Q: How does a nanobody grip a site where a helix ending in alanine and glycines offers few side chains to hold, and the nearby loops carry negative charges? The target is the type III secretion chaperone SycE from Parachlamydiaceae.

Target sequence: MLIEKDIKKILNQLAGGDAIDVPFEGSDIRVRFLDDASKLSLTTSIYYGGNYIPSSVRRCLSHKSPFSHPSIRTYLSIDEQQYQIYLNYLGHPDVLNQRQLKDLIEEFAQLAEQWRLYLDEHDKNDLVHVRVK

Starting nanobody: EVQLVESGGGLVKPGGSLRLSCAASGFTSSKYASAWFRQAPGKEREFVSKIDSRGSIKYADSVKGRFTISRDNAKNSLYLQMNSLRAEDTAVYYCARYIIVDDVLEMIWGQGTLVTVSS

Predicted starting complex, target first:
Amino acid sequence: MLIEKDIKKILNQLAGGDAIDVPFEGSDIRVRFLDDASKLSLTTSIYYGGNYIPSSVRRCLSHKSPFSHPSIRTYLSIDEQQYQIYLNYLGHPDVLNQRQLKDLIEEFAQLAEQWRLYLDEHDKNDLVHVRVK
Amino acid sequence: EVQLVESGGGLVKPGGSLRLSCAASGFTSSKYASAWFRQAPGKEREFVSKIDSRGSIKYADSVKGRFTISRDNAKNSLYLQMNSLRAEDTAVYYCARYIIVDDVLEMIWGQGTLVTVSS
Repeated sequence: MLIEKDIKKILNQLAGGDAIDVPFEGSDIRVRFLDDASKLSLTTSIYYGGNYIPSSVRRCLSHKSPFSHPSIRTYLSIDEQQYQIYLNYLGHPDVLNQRQLKDLIEEFAQLAEQWRLYLDEHDKNDLVHVRVK
Repeated sequence: EVQLVESGGGLVKPGGSLRLSCAASGFTSSKYASAWFRQAPGKEREFVSKIDSRGSIKYADSVKGRFTISRDNAKNSLYLQMNSLRAEDTAVYYCARYIIVDDVLEMIWGQGTLVTVSS
């Protein structure tokens, strides 16, 4: 649970133009406004393959989410050079209050953990990989 | 109550210079990031430059070396010095500022000032 003091700190850092790394329940979530200013971005790593990303894991990254009715829309991205898969949120808030930010971060972290568990369950070709915290 | 008002736009020949100003009223704080954006007819609004609360500056690649952002906290004002202007710089220019009011972060926009670069 993020507390009110943490959310206020994040809001102030965002208002100052900073990108913030928020550690929350095993995730390290990068929060920032993009340079076009209207877009709020959250990003966290959900898979690290070491030397490659197995085909079994790649098949999980279809355009169709395996989770029903998430409250937020997200997308995945692959870093083929670093063998990492990221969960991303991109939104266009006109106004961002404490409750909205708190709910967004917590929901994003929950979805990221669901993705990590799902990918680990279907990772048949890499028994040793670094789980991203 | 918080308002941002841009000024300094106009018609200028290629290679010329303009200085845009943005005056804020109703609220003052050096702790917020401030930015310039522009929107050409028929195009999406695009980032031009920003200055964060610590004075760190960023420019879009298309304007680096030609534009200079600055601010005067005592006058609650933001500036954009535009040199070596080109036709593709023709746009409505907006200033923007993040602010926090009652623990709510809000992006405040001005009404814009037109810059036309033409022979």

A: Such a surface offers backbone hydrogen bonds, close nonpolar packing and salt bridges, and the starting design uses all three. Every complex here is modeled, and every binding outcome is a prediction drawn from it, not a measurement. Numbering is sequential along each chain, with no antibody scheme. Each variant is compared with the parent, the best design so far.

Q: What happens with K31Y and D103F?

A: The variant is far less likely to bind, by the model. In the parent, CDR3 Asp103 forms a salt bridge with target Lys8 and a hydrogen bond with target Gln98, neither of which a phenylalanine side chain can make. CDR1 Lys31 only grazes the target. The variant cannot be placed reliably, so the cause stays uncertain.

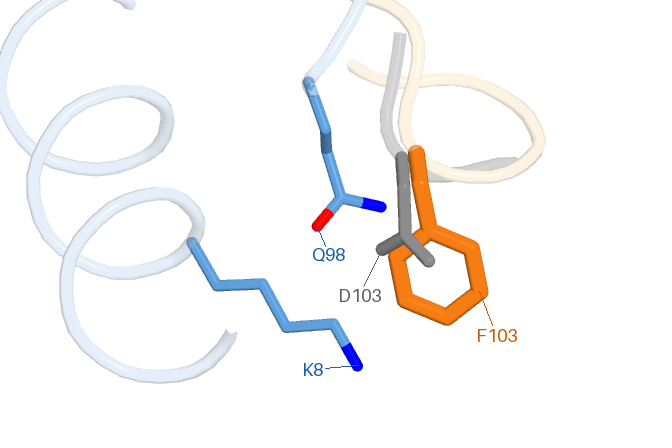
D103F beside target Lys8 and Gln98, with the old side chain gray, the new one orange and target residues blue. Each close-up shows one of several predicted models, with close polar atoms joined by dashes; some don't hold up in repeat predictions, and the text doesn't count them.

Q: And A33L, I100L and D103G?

A: Binding becomes more likely in the model, and this is the new parent. CDR1 Leu33 keeps the backbone hydrogen bond to target Ala15 and shifts its packing from Gly16 to Gly17. CDR3 Leu100 covers target Leu11, Asn12 and Ala15, as isoleucine did. Binder Gly103 gives up the salt bridge, but removes a negative charge near target Glu4 and bonds backbone to backbone with Gln98. That trade may help, though the three mutations share the credit.

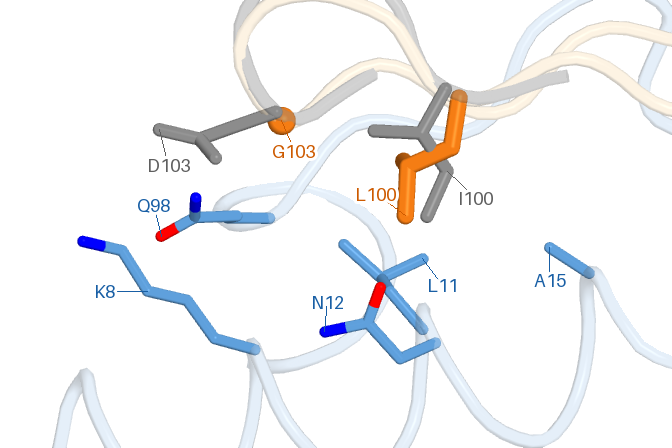
D103G and I100L with target Lys8, Leu11, Asn12, Ala15 and Gln98.

Q: What about R54K, V104T, E106R and M107L?

A: The model rates this variant more likely to bind, so all four carry forward. CDR2 Lys54 preserves the salt bridge to target Asp18. In CDR3, Thr104 rests against target Asn97, Arg106 keeps the contact with target Val95, and Leu107 makes a backbone hydrogen bond to target Asp94, whereas methionine touched Ala37. Binder Lys50 also gains a bond to the backbone of target Leu34. Swapping glutamate for arginine may suit this acidic region, although no new salt bridge appears.

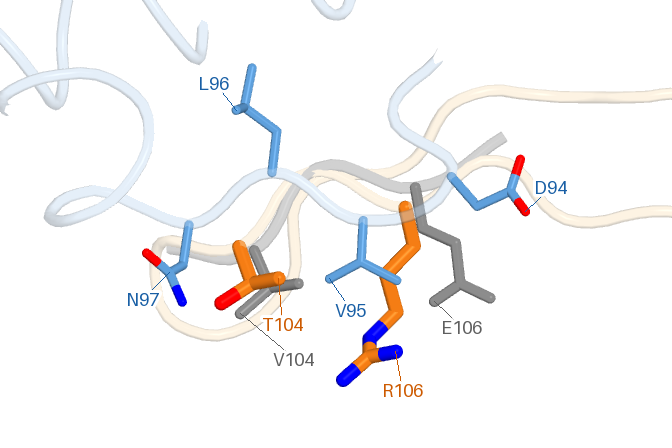
V104T and E106R along target Asp94, Val95, Leu96 and Asn97.

Q: How do K31N, Y32N and T104V fare?

A: They make predicted binding more likely and join the parent. Binder Asn31 has no steady contact, Asn32 meets target Ala15 as tyrosine did, and the restored Val104 loosens its contact with target Asn97. These contacts don't explain the gain.

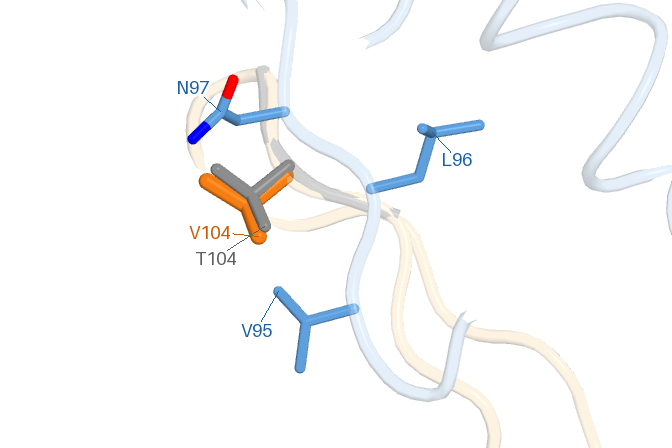
T104V near target Val95, Leu96 and Asn97.

Q: What do L33I and G103A do?

A: By the model, this pair is less likely to bind, and the parent stays. Binder Leu33 reaches target Phe33 in the parent, but isoleucine, which branches closer to the backbone, packs only against Gly16 and Gly17. Binder Ala103 adds packing with target Lys8 and Gln98, while framework Phe37 and Phe47 lose contacts with target Asp36 and Asp35, respectively. The lost packing may outweigh the new.

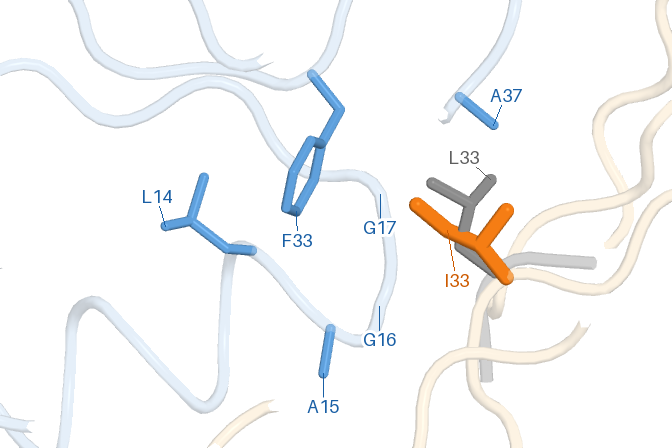
L33I among target Ala15, Gly16, Gly17 and Phe33.

Q: And N32V, D52S, Y98D and G103L?

A: Modeled binding is far less likely. In the parent, CDR3 Tyr98 lies against target Phe33 and Ala37 and hydrogen-bonds to the Ala37 backbone. Aspartate would replace that ring with a negative charge near an acidic loop. This is a plausible cost, but four mutations and no dependable structure leave the blame unsettled.

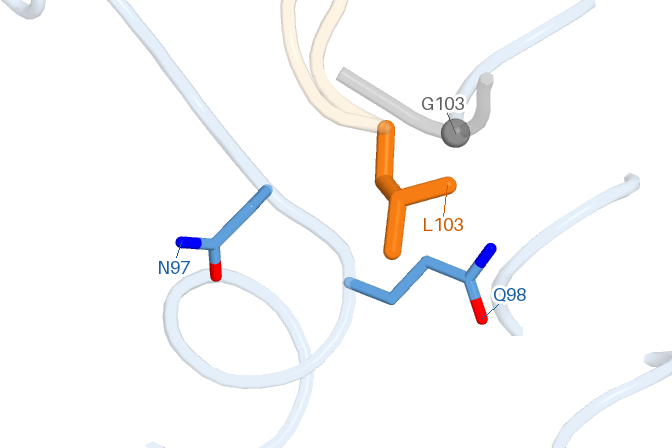
G103L, overlaid on the parent's pose, with target Asn97 and Gln98.

Q: What comes of L33V, Y98W and L105I?

A: This variant is much less likely to bind in the model. Binder Val33 falls short of target Phe33. Binder Trp98 still touches that ring but loses tyrosine's hydrogen bond to target Ala37. CDR3 Ile105 keeps its backbone bond to target Leu96 and adds packing against Leu14 and Leu96, so broader contact at one position does not ensure a better design.

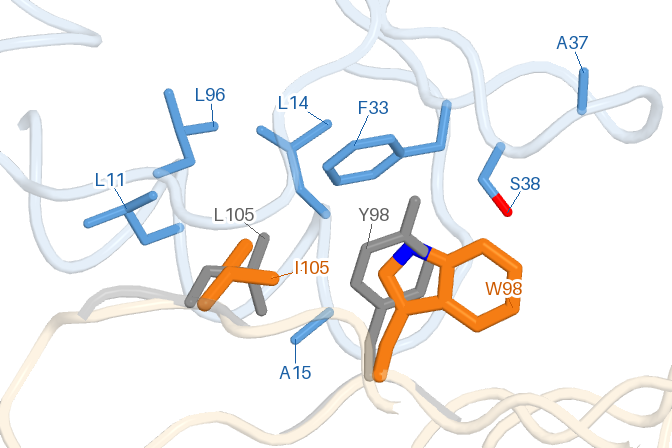
L105I and Y98W with target Leu11, Leu14, Phe33, Ala37 and Leu96.

Q: Suppose L105I comes with L33N and G103N?

A: The prediction is that binding is less likely. Binder Asn33 loses the backbone bond to target Ala15 and the contact with Phe33, and its neighbor Asn32 slips off the target too. Binder Ile105 again spreads its contacts, and Asn103 meets target Lys8 and Gln98. A loosened CDR1 may be the larger effect.

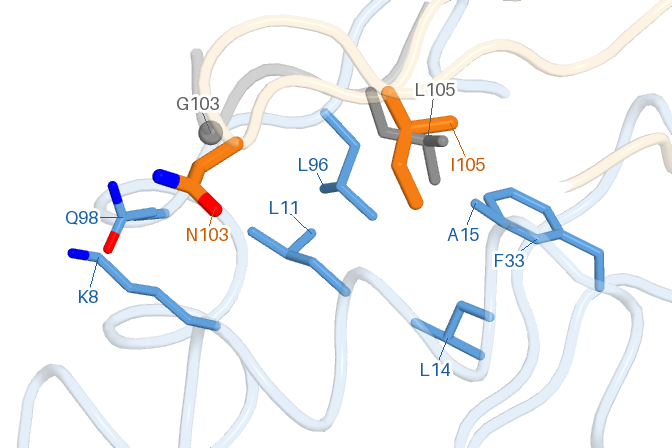
L105I and G103N with target Lys8, Leu14, Phe33, Leu96 and Gln98.

Q: How about S53T, K58Y and G103T?

A: The model finds them far less likely to bind. CDR2 Thr53 keeps serine's hydrogen bonds to target Gly16, while Tyr58 drops the salt bridge to target Asp35. Binder Thr103 touches target Lys8 and hydrogen-bonds to Gln98. The contacts hardly explain so large a fall; perhaps CDR3 prefers a backbone shape that comes most easily to glycine.

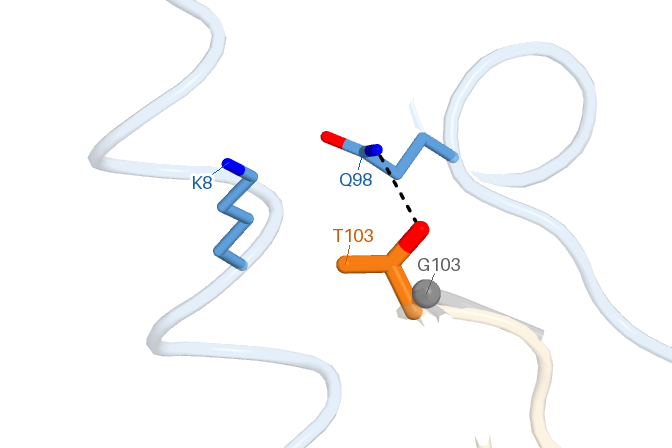
G103T beside target Lys8 and Gln98.

Q: What about K58S and I99D?

A: This variant is more likely to bind, by the model, and becomes the parent. Binder Ser58 gives up the salt bridge to target Asp35, suggesting that it is dispensable. Binder position 99 has no steady target contact before or after, although neighboring Leu100 regains contact with target Ala15. An indirect effect on loop shape is possible, but the contacts give no clear reason.

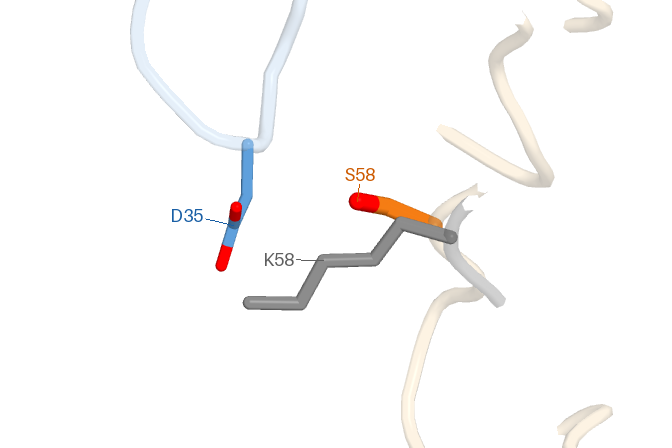
K58S near target Asp35.

Q: And N32D with L105I?

A: Predicted binding becomes far less likely. Binder Asp32 now only brushes target Ala15, and Ile105 loses target Phe33 while keeping its backbone bond to Leu96. Target Ala15 lies near a helix's C-terminal end, where exposed carbonyl oxygens may disfavor an approaching negative charge. Either mutation could be responsible.

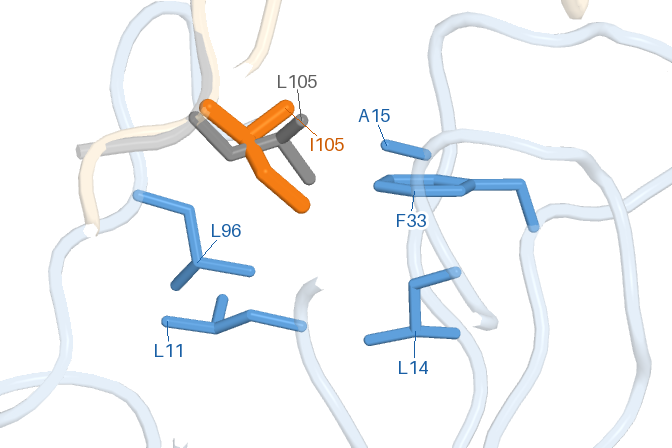
L105I among target Leu11, Leu14, Ala15, Phe33 and Leu96.

Q: What if N32D comes with L33V and R106M?

A: That combination is also far less likely to bind in the model. Binder Asp32 again draws back from target Ala15. Binder Val33 keeps its backbone bond but packs only against target Gly16, where leucine spans Gly17, Phe33 and Ala37. Binder Met106 retains the contact with target Val95, without the positive charge. Thinner CDR1 packing plausibly contributes.

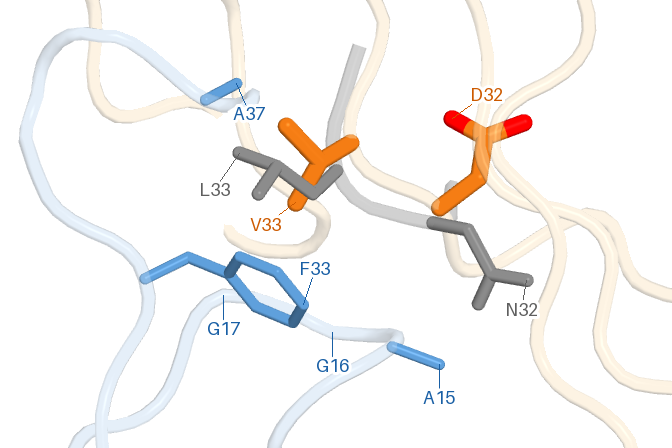
L33V and N32D with target Ala15, Gly16, Gly17, Phe33 and Ala37.

Q: How do L33H and L100M compare with the parent?

A: They leave the nanobody much less likely to bind, the model predicts. Binder His33 loses the backbone bond to target Ala15, along with packing against Phe33 and Ala37. Binder Met100 and Asn32 both lose contact with target Ala15, and Gly103 loses its backbone bond to target Gln98. The fit around the helix end appears to loosen from several sides.

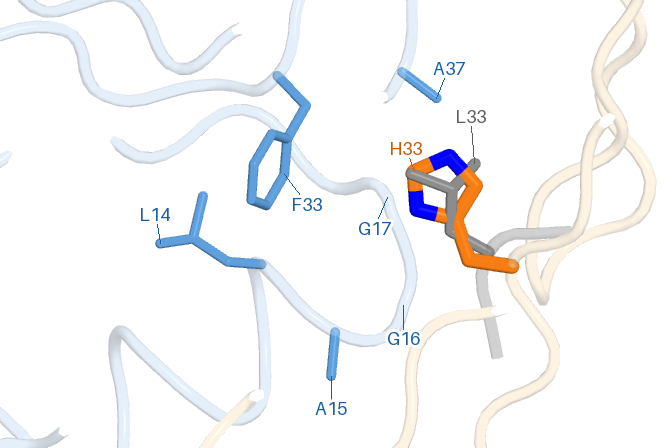
L33H among target Ala15, Gly16, Gly17, Phe33 and Ala37.

Q: What happens with Y98I and L105F?

A: By the model, binding is far less likely. Binder Ile98 touches target Ala15 instead of Phe33 and has no hydroxyl for the Ala37 backbone. Binder Phe105 keeps its backbone bond but loses target Leu11. Binder Leu33 also parts from target Phe33, and binder Lys50 from target Leu34 and Asp35. A ring at 105 seems no substitute for one at 98.

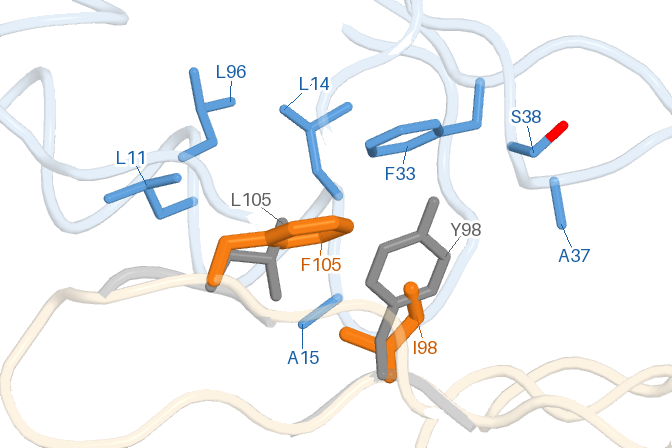
L105F and Y98I with target Leu11, Ala15, Phe33, Ala37 and Leu96.

Q: And K50R with L100K?

A: This pair is less likely to bind, according to the model. CDR2 Arg50 bonds to the backbone of target Phe33 as well as Leu34. Binder Lys100 gains a hydrogen bond to target Asn12 but loses Ala15. The extra bonds may not repay the lost packing and the cost of drawing a charge out of water beside target Leu11.

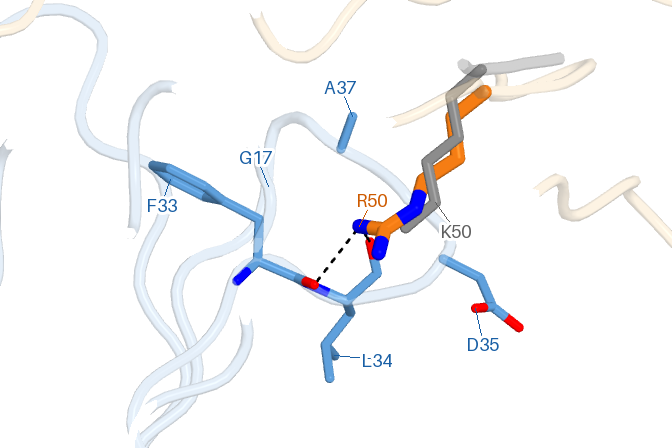
K50R with target Gly17, Phe33, Leu34, Asp35 and Ala37.

Q: What do N32D, L33A, S53G and Y98R give?

A: A variant far less likely to bind, by the model. Binder Ala33 and Gly53 keep their backbone bonds but lose their packing, and serine's side-chain bond to target Gly16 disappears. Binder Asp32 scarcely reaches target Ala15, while Arg98 touches target Phe33 without bonding to Ala37. Backbone pairing alone appears insufficient.

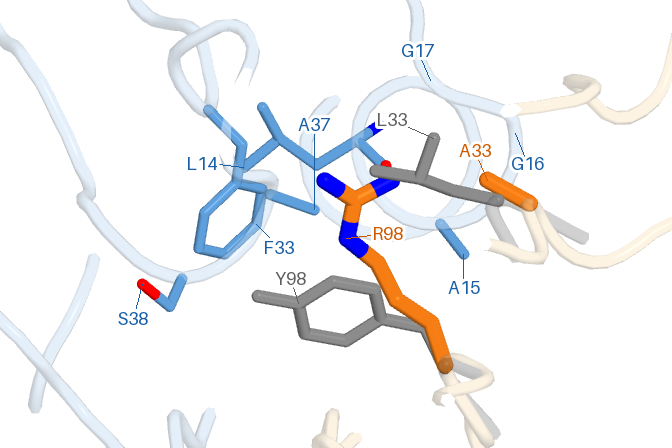
Y98R and L33A with target Ala15, Gly16, Gly17, Phe33 and Ala37.

Q: Which design is best overall?

A: The parent established by K58S and I99D, which the model rates far more likely to bind than the start. It carries K31N, Y32N, A33L, R54K, K58S, I99D, I100L, D103G, E106R and M107L.

Final sequence: EVQLVESGGGLVKPGGSLRLSCAASGFTSSNNLSAWFRQAPGKEREFVSKIDSKGSISYADSVKGRFTISRDNAKNSLYLQMNSLRAEDTAVYYCARYDLVDGVLRLIWGQGTLVTVSS

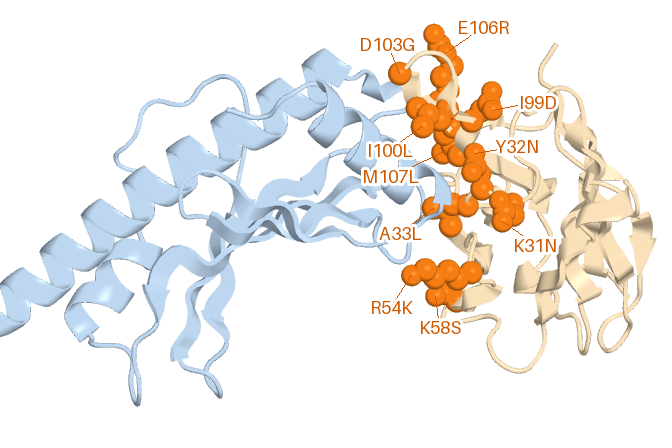
The final complex, with the target pale blue, the binder pale orange and side chains that differ from the start as orange spheres.

Q: So what does this target want from a binder?

A: The predictions favor leucines at binder positions 33, 100 and 105, which together cover target Leu11, Ala15 and Phe33, and a tyrosine at 98 that supplies both a ring and a hydrogen bond. Backbone bonds frame this packing, joining binder 33, 53, 103, 105 and 107 to target Ala15, Gly16, Gln98, Leu96 and Asp94, respectively. Around it, the favored binder has neutral Asn32, small polar Ser53 and flexible Gly103, with Lys50 and Lys54 facing the target's acidic loops and Arg106 against target Val95.

The predictions disfavor variants with shorter, beta-branched or polar side chains at binder 33, aspartate at 32, or replacements for Tyr98, Leu100, Gly103 or Leu105, even when new contacts appear. Because every variant changes several residues, each of these preferences is an inference from combinations.